# Substitutions in a minibinder against FliS

The binder covered a mostly helical surface of the bacterial flagellar export chaperone FliS, where aromatic and aliphatic side chains lie among serines and charged residues. All structures and binding outcomes described here were computed, and none was measured in an assay.

Target sequence: MNYNASMRQYLNDDINAKTTSLDPHKIIEEVLKDLKKNMETLAYSIDHEPVISSIKSNSFSKSLTAIYILQSSLNFDDGEEIATNLFNIYEFCKNGIMKGFTKRDSKLIYDAIPPIDEILDGWKQIK

Starting binder sequence: QRKKKGNRSQIEYLARILRRFRKDLDQLKKDIEEEEPDDPDEDDELYEVIEDIKQRLMEALIERMRFLLHDYSGGGFPPDPAIFIQPFILP

Backbone model:
């Protein structure tokens, strides 16, 4: 059974190399950074790559996977209002990524990056 | 913050999130069918991307459930998460 190999594949290679120490706070920080990076790559690729592009497809897939990880990591027990707000922000981001990909509209993806930046900044301040 | 509630509740939450993503991806597939020109090669490539994402999300769910079950058992060998997700696959 290749559970560890499967996990490394889903978290992409850069995140796996940076988070092998398994610090949960660092893992979430790196997933947020990876989400932003892949959203930027996807949006740029929509404007500059052919309709069929492995760069576009890979960044789209990694962006959605990162959102799944972030939503699945939410803790509603200690702050239900904050967790609900984060869930809704991630939903907004997911919808922007999906509609931007389908309609080839990079603005929908670029517009979703500032909320991710705000979450990342706040996450870093918690430590 | 680490979650401290029972693993069954977390597994049910993860399954609900997966169903939500799968529903959105199914809708994305329908949107592509309605908006794309009649170019079958481009449609086929986009459908392959959507199916790849579905597989990645399912495998990420399985690995997340193995992590939760391992943490709950104190490092013992975890049960097979596929037992918990079969009802979500069959419809």
């Amino acid at each position: 059974m290749n559970y560890n190999a499967s996990m490394r594949q889903y978290l992409n290679d850069d995140i796996n190399a940076k988070t092998t120490s398994l610090d949960p706070h660092k893992i979430i920080e790196e997933v947020l950074k990876d989400l932003k990076k892949n959203m930027e790559t996807l949006a740029y690729s929509i404007d500059h790559e052919p309709v069929i592009s492995s760069i576009k497809s890979n960044s789209f897939s990694k962006s959605l996977t990162a959102i799944y990880i972030l939503q699945s990591s939410l803790n509603f027990d200690d702050g239900e209002e904050i967790a609900t707000n984060l869930f809704n922000i991630y939903e907004f981001c997911k919808n922007g990524i999906m509609k931007g990909f389908t309609k080839r509209d990079s603005k929908l993806i670029y517009d979703a990056i500032p909320p991710i930046d705000e979450i990342l900044d706040g996450w870093k301040q918690i430590k | 913050q680490r979650k401290k509630k029972g693993n069954r509740s977390q597994i049910e939450y993860l399954a609900r999130i997966l169903r939500r993503f799968r529903k959105d991806l199914d809708q994305l597939k329908k949107d592509i069918e309605e908006e794309e020109p009649d170019d079958p090669d481009e449609d086929d490539e986009l459908y392959e991307v959507i199916e790849d994402i579905k597989q990645r999300l399912m495998e990420a769910l399985i690995e997340r459930m193995r992590f939760l079950l391992h943490d709950y058992s104190g490092g013992g060998f975890p049960p097979d998460p596929a037992i918990f997700i079969q009802p979500f696959i069959l419809p």

The 91-residue binder met this surface with its first two helices. Each step altered the working design, the best binder found up to that point. Residues belong to the binder unless identified as the target's.

## Step 1: Y13K + F21L

With Y13K + F21L, the binder ranked below the starting design in predicted binding. In helix 1, Y13 had hydrogen-bonded to the backbone of target Q71 and lain against S72 and F76, while F21 met target I67, Y68 and K94. The variant could not be placed reliably. Losing aromatic surface may explain the result, and the pair was discarded.

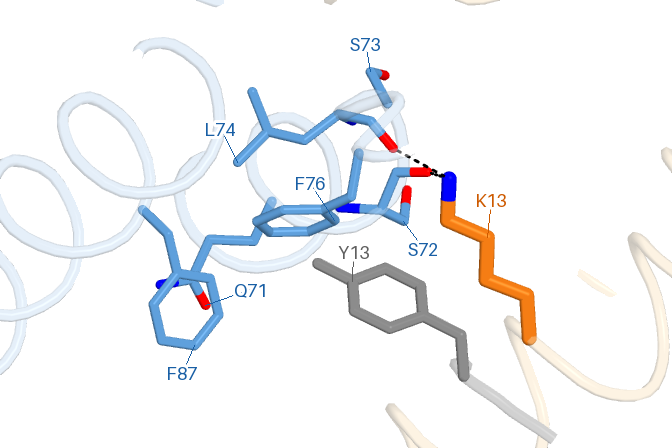
Y13K, with the old side chain gray, the new one orange, and target residues including Q71, S72 and F76 blue. In every panel, a dashed line is a polar contact in that particular model; some don't hold up in repeat predictions, and the text doesn't count them.

## Step 2: D24Q + L28I

The D24Q + L28I variant was predicted to bind less avidly than the working design and was dropped. In helix 1, D24 had formed a salt bridge with target K94, and L28 had rested on target M98 and T102. No dependable complex emerged, but neutral glutamine cannot preserve a salt bridge, which suggests one cause.

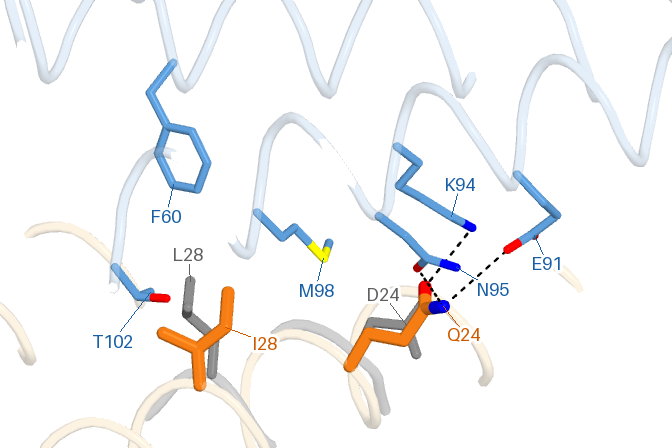
D24Q + L28I near target K94, M98 and T102.

## Step 3: F21Q + D52L

F21Q + D52L impaired predicted binding and was rejected. F21 had occupied the patch around target I67 and Y68, whereas D52, in helix 2, only grazed target S61. The variant's position was uncertain, although a polar amide would plausibly suit that hydrophobic patch poorly.

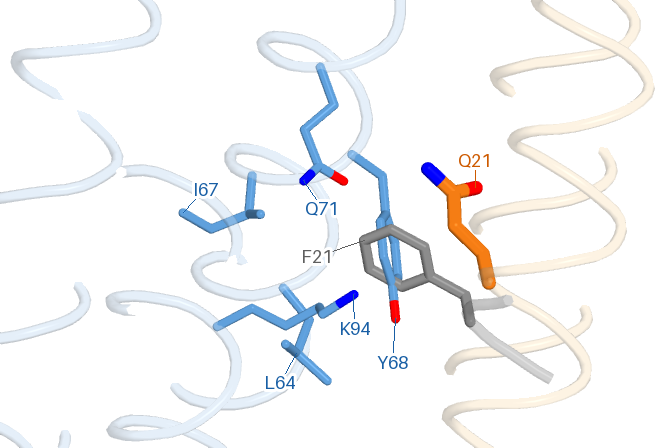
F21Q near target I67, Y68 and K94.

## Step 4: K5R + E59D

In the K5R + E59D variant, the binder's modelled hold on FliS was essentially unchanged. Position 5, in helix 1, made no lasting contact with either side chain. In helix 2, the packing of E59 against target Y10 gave way to a backbone hydrogen bond, and the shifted binder brought L25 against target M98. Neither substitution was kept.

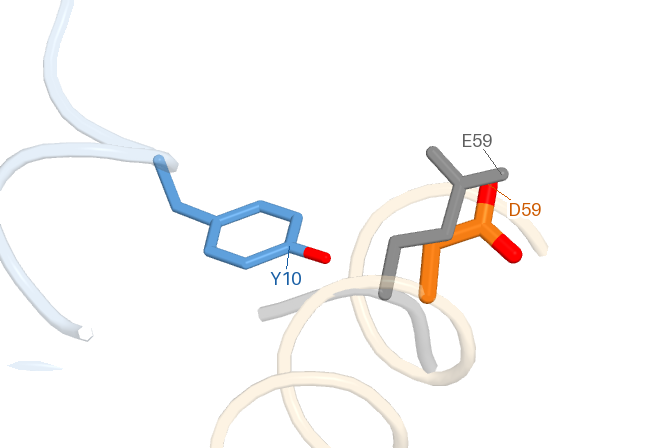
E59D beside target Y10.

## Step 5: L18Q + E35M

By prediction, the L18Q + E35M variant may well have bound as tightly as the working design, which stayed in place. Within helix 1, Q18 lay more fully against target Y68 than leucine had, but M35 gave up a salt bridge to target K103 and merely brushed T102. Gain and loss may have cancelled.

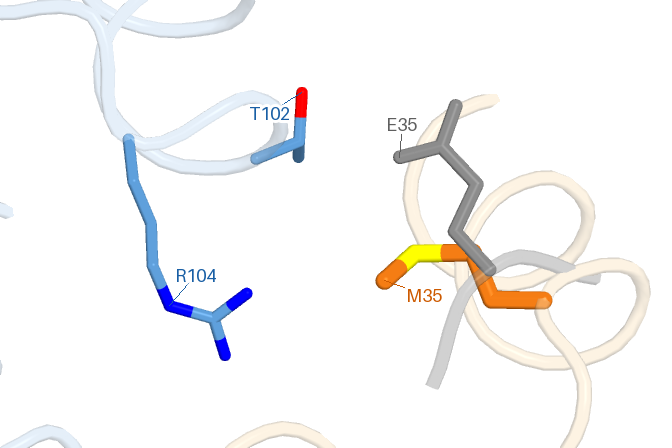
E35M near target T102 and R104, with the old binder superimposed on the new pose.

## Step 6: L25A + I53L + E63L

L25A + I53L + E63L was computed to be affinity-neutral and was set aside. A25 lost light contacts with target L64 and M98. In helix 2, L53 retained target L64 but not F60 or S61, and L63 left target S6. A new hydrogen bond from D24 to target Y68 may have offset the reduced packing.

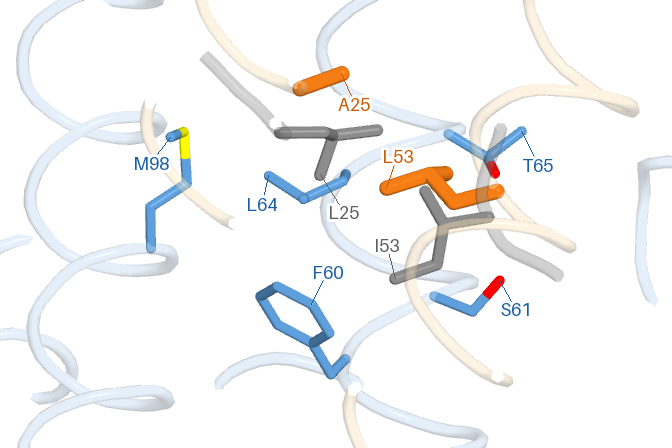
I53L and L25A near target F60, S61, L64 and M98.

## Step 7: D41W + V49N

With D41W + V49N, both in helix 2, the binder ranked alongside the working design in predicted binding. D41 had skimmed target I52, and tryptophan found no stable partner. N49 exchanged valine's packing against target F60 for glancing contacts with S57 and S61. The contacts do not explain why this cost so little. Neither change was retained.

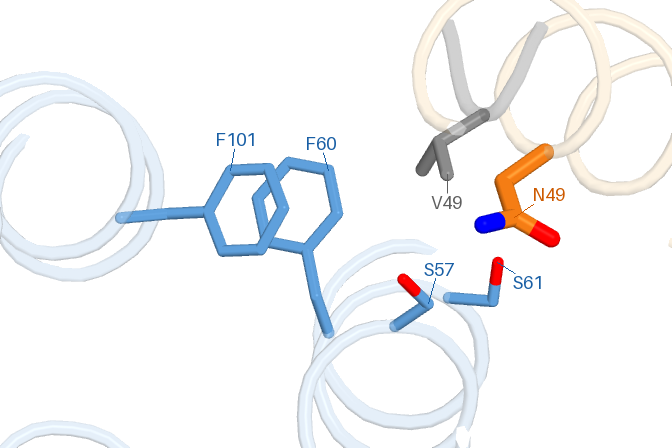
V49N near target S57, F60 and S61.

## Step 8: L28I + D41E + E63Y

The L28I + D41E + E63Y variant was expected to bind about as well as the working design and was not adopted. I28 kept target M98 and traded T102 for F60, while E41 and Y63 had no persistent partners. Isoleucine thus seemed acceptable at position 28, pointing toward D24Q as the likelier liability in step 2.

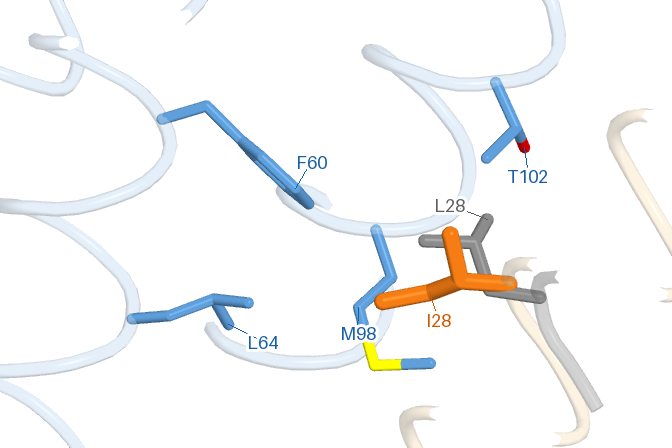
L28I near target F60, M98 and T102.

## Step 9: F21L + L57I

F21L + L57I improved predicted binding, and the variant became the working design. The smaller L21 kept target Y68 but released I67 and K94. In helix 2, I57 also kept target Y68 and added T65. As the binder shifted, D24 gained a hydrogen bond to target Y68, while I17 lost packing against target Y68 and F87.

That hydrogen bond had also appeared in steps 6 and 8 without net benefit, so a better aliphatic fit around the tyrosine seems the likelier explanation. The acceptance of L21 also cast suspicion on Y13K in step 1.

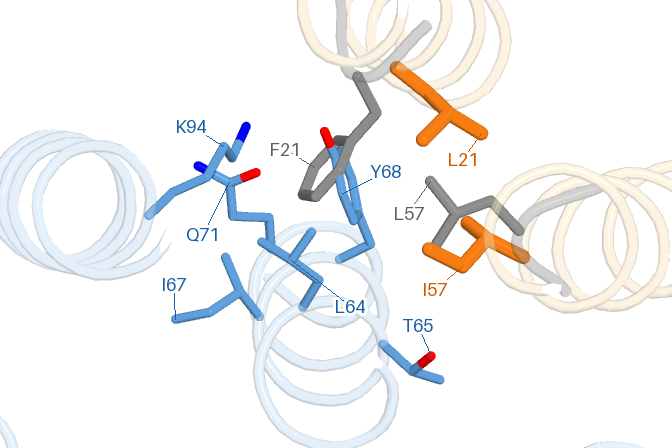
F21L + L57I near target T65, I67 and Y68.

## Step 10: I53T + A60I + P91R

In the I53T + A60I + P91R variant, the modelled hold on FliS was stronger, and all three substitutions were carried forward. T53 lost target F60 but hydrogen-bonded to S61 while still touching L64, a mixed site suited to threonine's hydroxyl and methyl groups. Farther along helix 2, I60 reached target I69, which alanine had not. The terminal residue 91 stayed unengaged, so the helix changes probably mattered more, though neither was isolated.

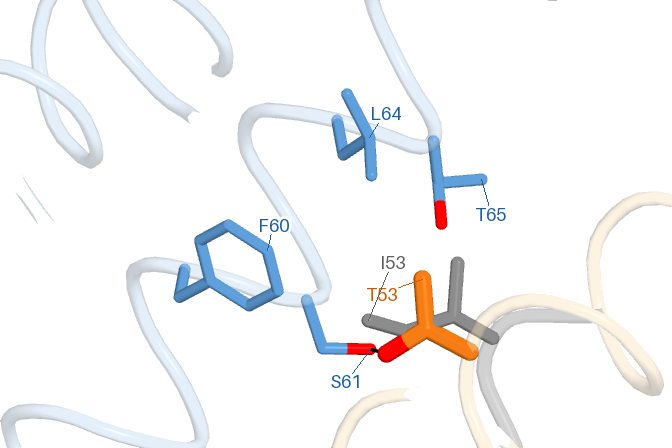
I53T near target F60, S61 and L64.

## Step 11: R20K + R56K

By prediction, the R20K + R56K variant may well have bound more tightly than the working design, which it replaced. In helix 1, K20 preserved the salt bridge to target E91 and the contact with F87, and remained near the like charge of target K94. Position 56, in helix 2, exchanged faint contacts with target Q9 and Y10 for one with S61. These contacts offer no clear reason for the gain.

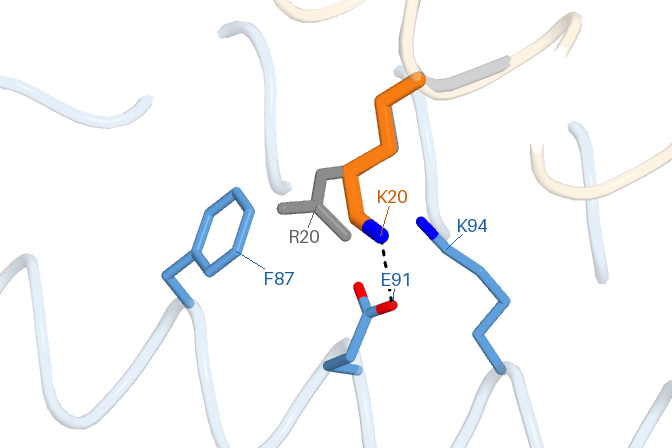
R20K near target F87, E91 and K94.

## Step 12: L28R + I32L + F67L

L28R + I32L + F67L was computed to be strongly affinity-reducing and was rejected. L28 had lain against target M98 and T102, and I32 against target T102, while F67 in helix 2 had no regular partner. No reliable binding arrangement was found. Placing charged arginine on a largely nonpolar patch is a plausible cause, since isoleucine had been tolerated there.

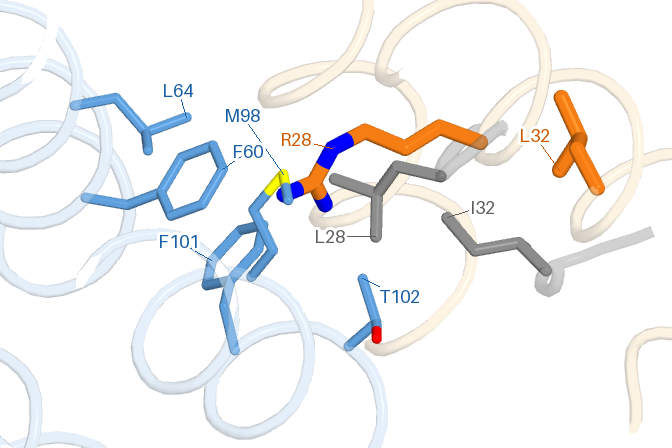
L28R and I32L near target F60, M98 and T102, with the variant superimposed on the earlier design's pose.

## Step 13: I17L + E36Y + R64K

With I17L + E36Y + R64K, the binder ranked above the working design in predicted binding, and all three were kept. Where I17 had only grazed target Y68 and F87, L17 settled against target Y68, Q71 and S72. Loop position 36, previously unengaged, now hydrogen-bonded to target R104 and the backbone of T102, and also packed against that arginine, as a tyrosine ring readily can. K64 turned a marginal contact into a hydrogen bond to the backbone of target S72, and S9 gained one to target D77. Any of these additions could have contributed.

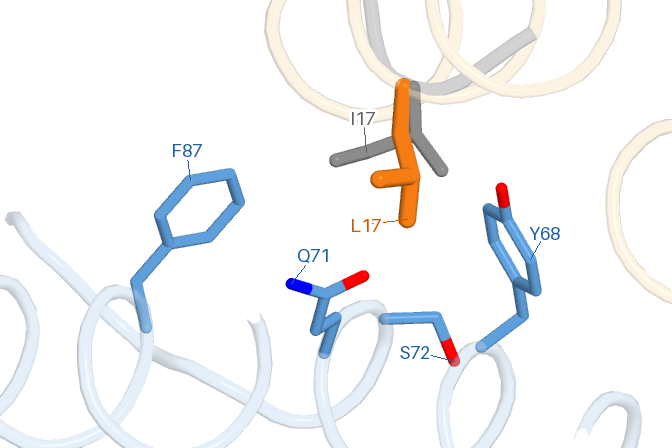
I17L near target Y68, Q71 and S72.

## Step 14: L14K + D31E + F67L

The L14K + D31E + F67L variant was predicted to bind far less avidly and was discarded. K14 still met target S72 and added a backbone hydrogen bond with Y68, E31 formed a salt bridge with target K99, and L67 remained unengaged. However, S9 lost its hydrogen bond to target D77, and Q10 and K64 lost theirs to the backbone of target S72. Disturbing this network apparently outweighed the new contacts.

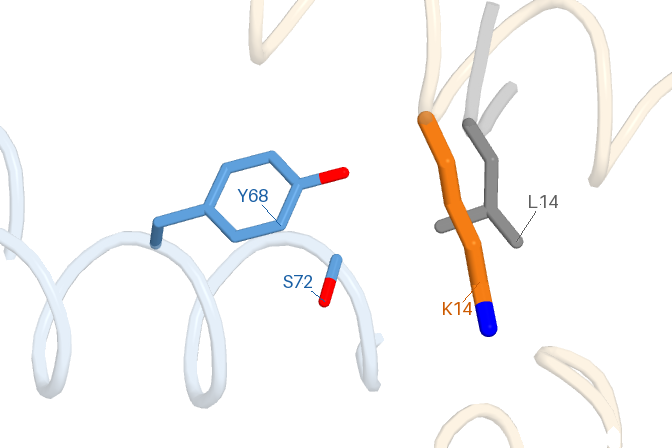
L14K near target Y68 and S72.

## Step 15: F67A + F77Y + R91Q

F67A + F77Y + R91Q left predicted binding about where it was, and the set was not kept. Only F77, in a loop, had touched FliS, lightly at target Y3 and N4. None of the replacements made a sustained contact, consistent with positions outside the main interface.

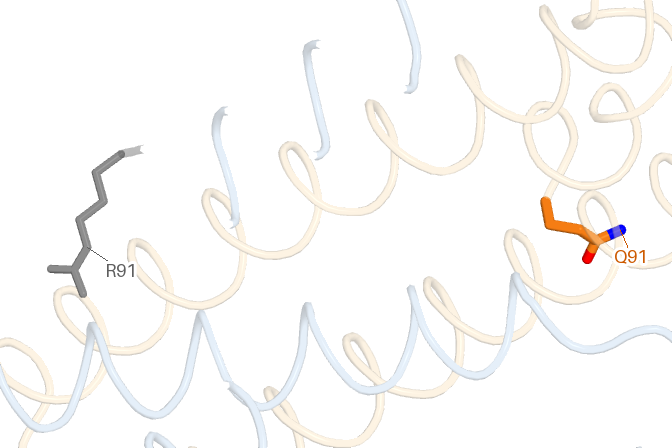
R91Q, with the old binder superimposed on the new pose and no target residue near enough to draw.

## Step 16: D80E + P81V + R91Q

In the D80E + P81V + R91Q variant, the computed hold on FliS was essentially unchanged, and the working design stood. Loop positions 80 and 91 lacked stable partners before and after. V81, in helix 3, lost only proline's slight contact with target Y3, so little was probably at stake.

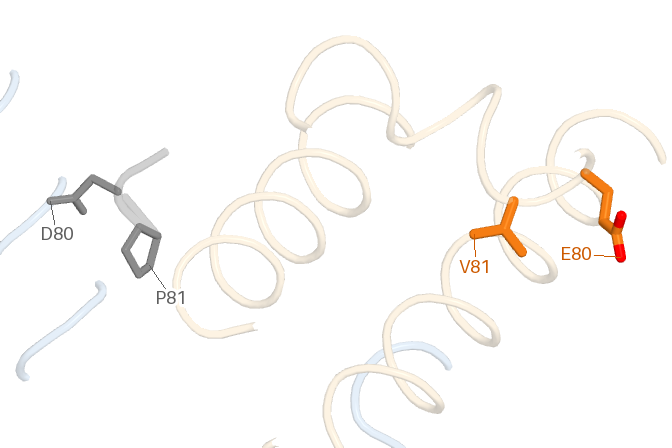
P81V and D80E, with the old binder superimposed on the new pose and no target residue within drawing range.

## Step 17: S9R + P78E

By prediction, the S9R + P78E variant may well have bound as tightly as the working design, which was retained. R9 replaced serine's hydrogen bond to target D77 with a salt bridge, while loop residue E78 lost a faint contact with target N4. Either kind of polar partner seemed to satisfy the aspartate.

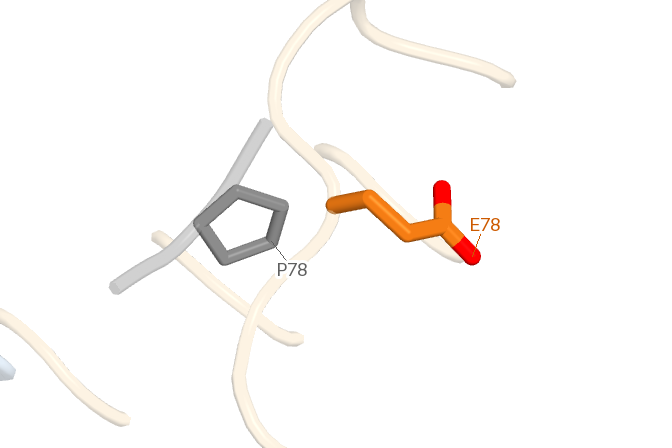
P78E, with the old binder superimposed on the new pose and no target residue close enough to show.

## Step 18: D24R + Y36N

D24R + Y36N was computed to be strongly affinity-reducing and was dropped. D24 had engaged target Y68 and K94, and Y36 target T102 and R104. The variant had no trustworthy placement. Arginine would presumably repel target K94, and asparagine lacks tyrosine's reach, but the two effects could not be separated.

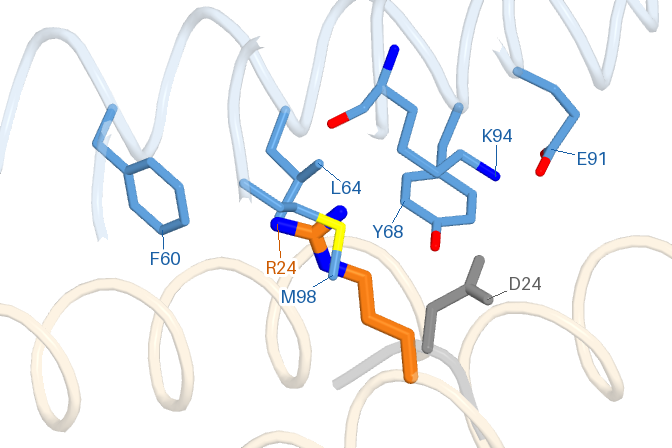
D24R near target Y68, E91 and K94, with the variant superimposed on the earlier design's pose.

## Step 19: Q10R + L21N + F67T

With Q10R + L21N + F67T, the binder ranked below the working design in predicted binding and was rejected. R10 lost the hydrogen bond to the backbone of target S72 and only skimmed N75 and D77. N21 still met target Y68, adding a backbone hydrogen bond, and T67 stayed unengaged. Meanwhile, S9 lost its bond to target D77 and L17 its packing against target Y68. Both the polar network and the nonpolar fit may have suffered.

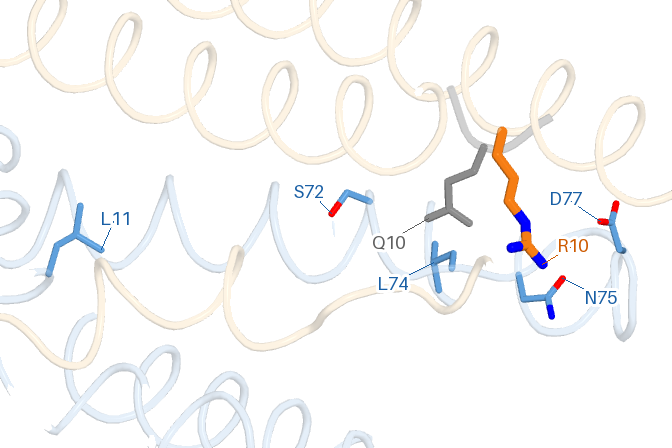
Q10R near target S72, N75 and D77.

## The final design

The best design was that of step 13, carrying I17L + R20K + F21L + E36Y + I53T + R56K + L57I + A60I + R64K + P91R. It ranked far above the start in predicted binding, and its interface was modelled with confidence.

Final binder sequence: QRKKKGNRSQIEYLARLLRKLRKDLDQLKKDIEEEYPDDPDEDDELYEVIEDTKQKIMEILIEKMRFLLHDYSGGGFPPDPAIFIQPFILR

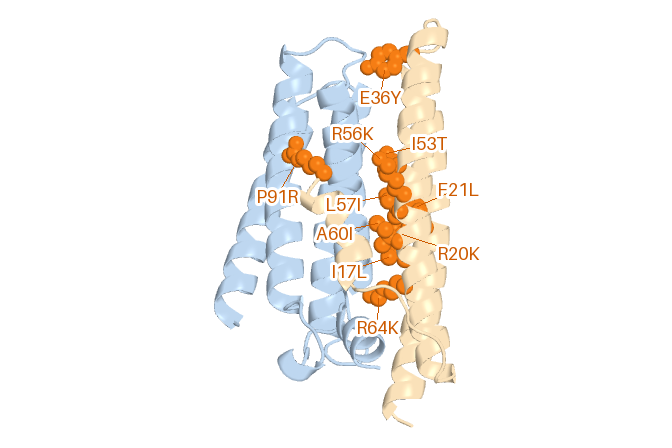
The final complex, with FliS pale blue, the binder pale orange, and side chains that differ from the start as orange spheres.

## What FliS wants from a binder

The predictions favored aliphatic packing around target Y68, supplied by L17, L21 and I57 and extended by I60 against target I69. They also favored a nonpolar residue at position 28, facing target F60 and M98, and were consistent with a small hydroxyl-bearing residue at 53, beside target S61.

Around this center, the favored design used acidic D24 for target K94 and Y68, and basic K20 for target E91. Tyrosines at 13 and 36 combined packing with hydrogen bonds near opposite ends of the interface. Q10 and K64 bonded to the backbone of target S72, and serine or arginine at 9 served target D77.

The predictions disfavored variants with positive charge at 10, 13, 14, 24 or 28, or polar amides at 21, 24 or 36, although these warnings are inferences from grouped substitutions. Changes in the binder's tail seemed to offer little, and a new salt bridge appeared to be a poor trade when established hydrogen bonds were lost with it.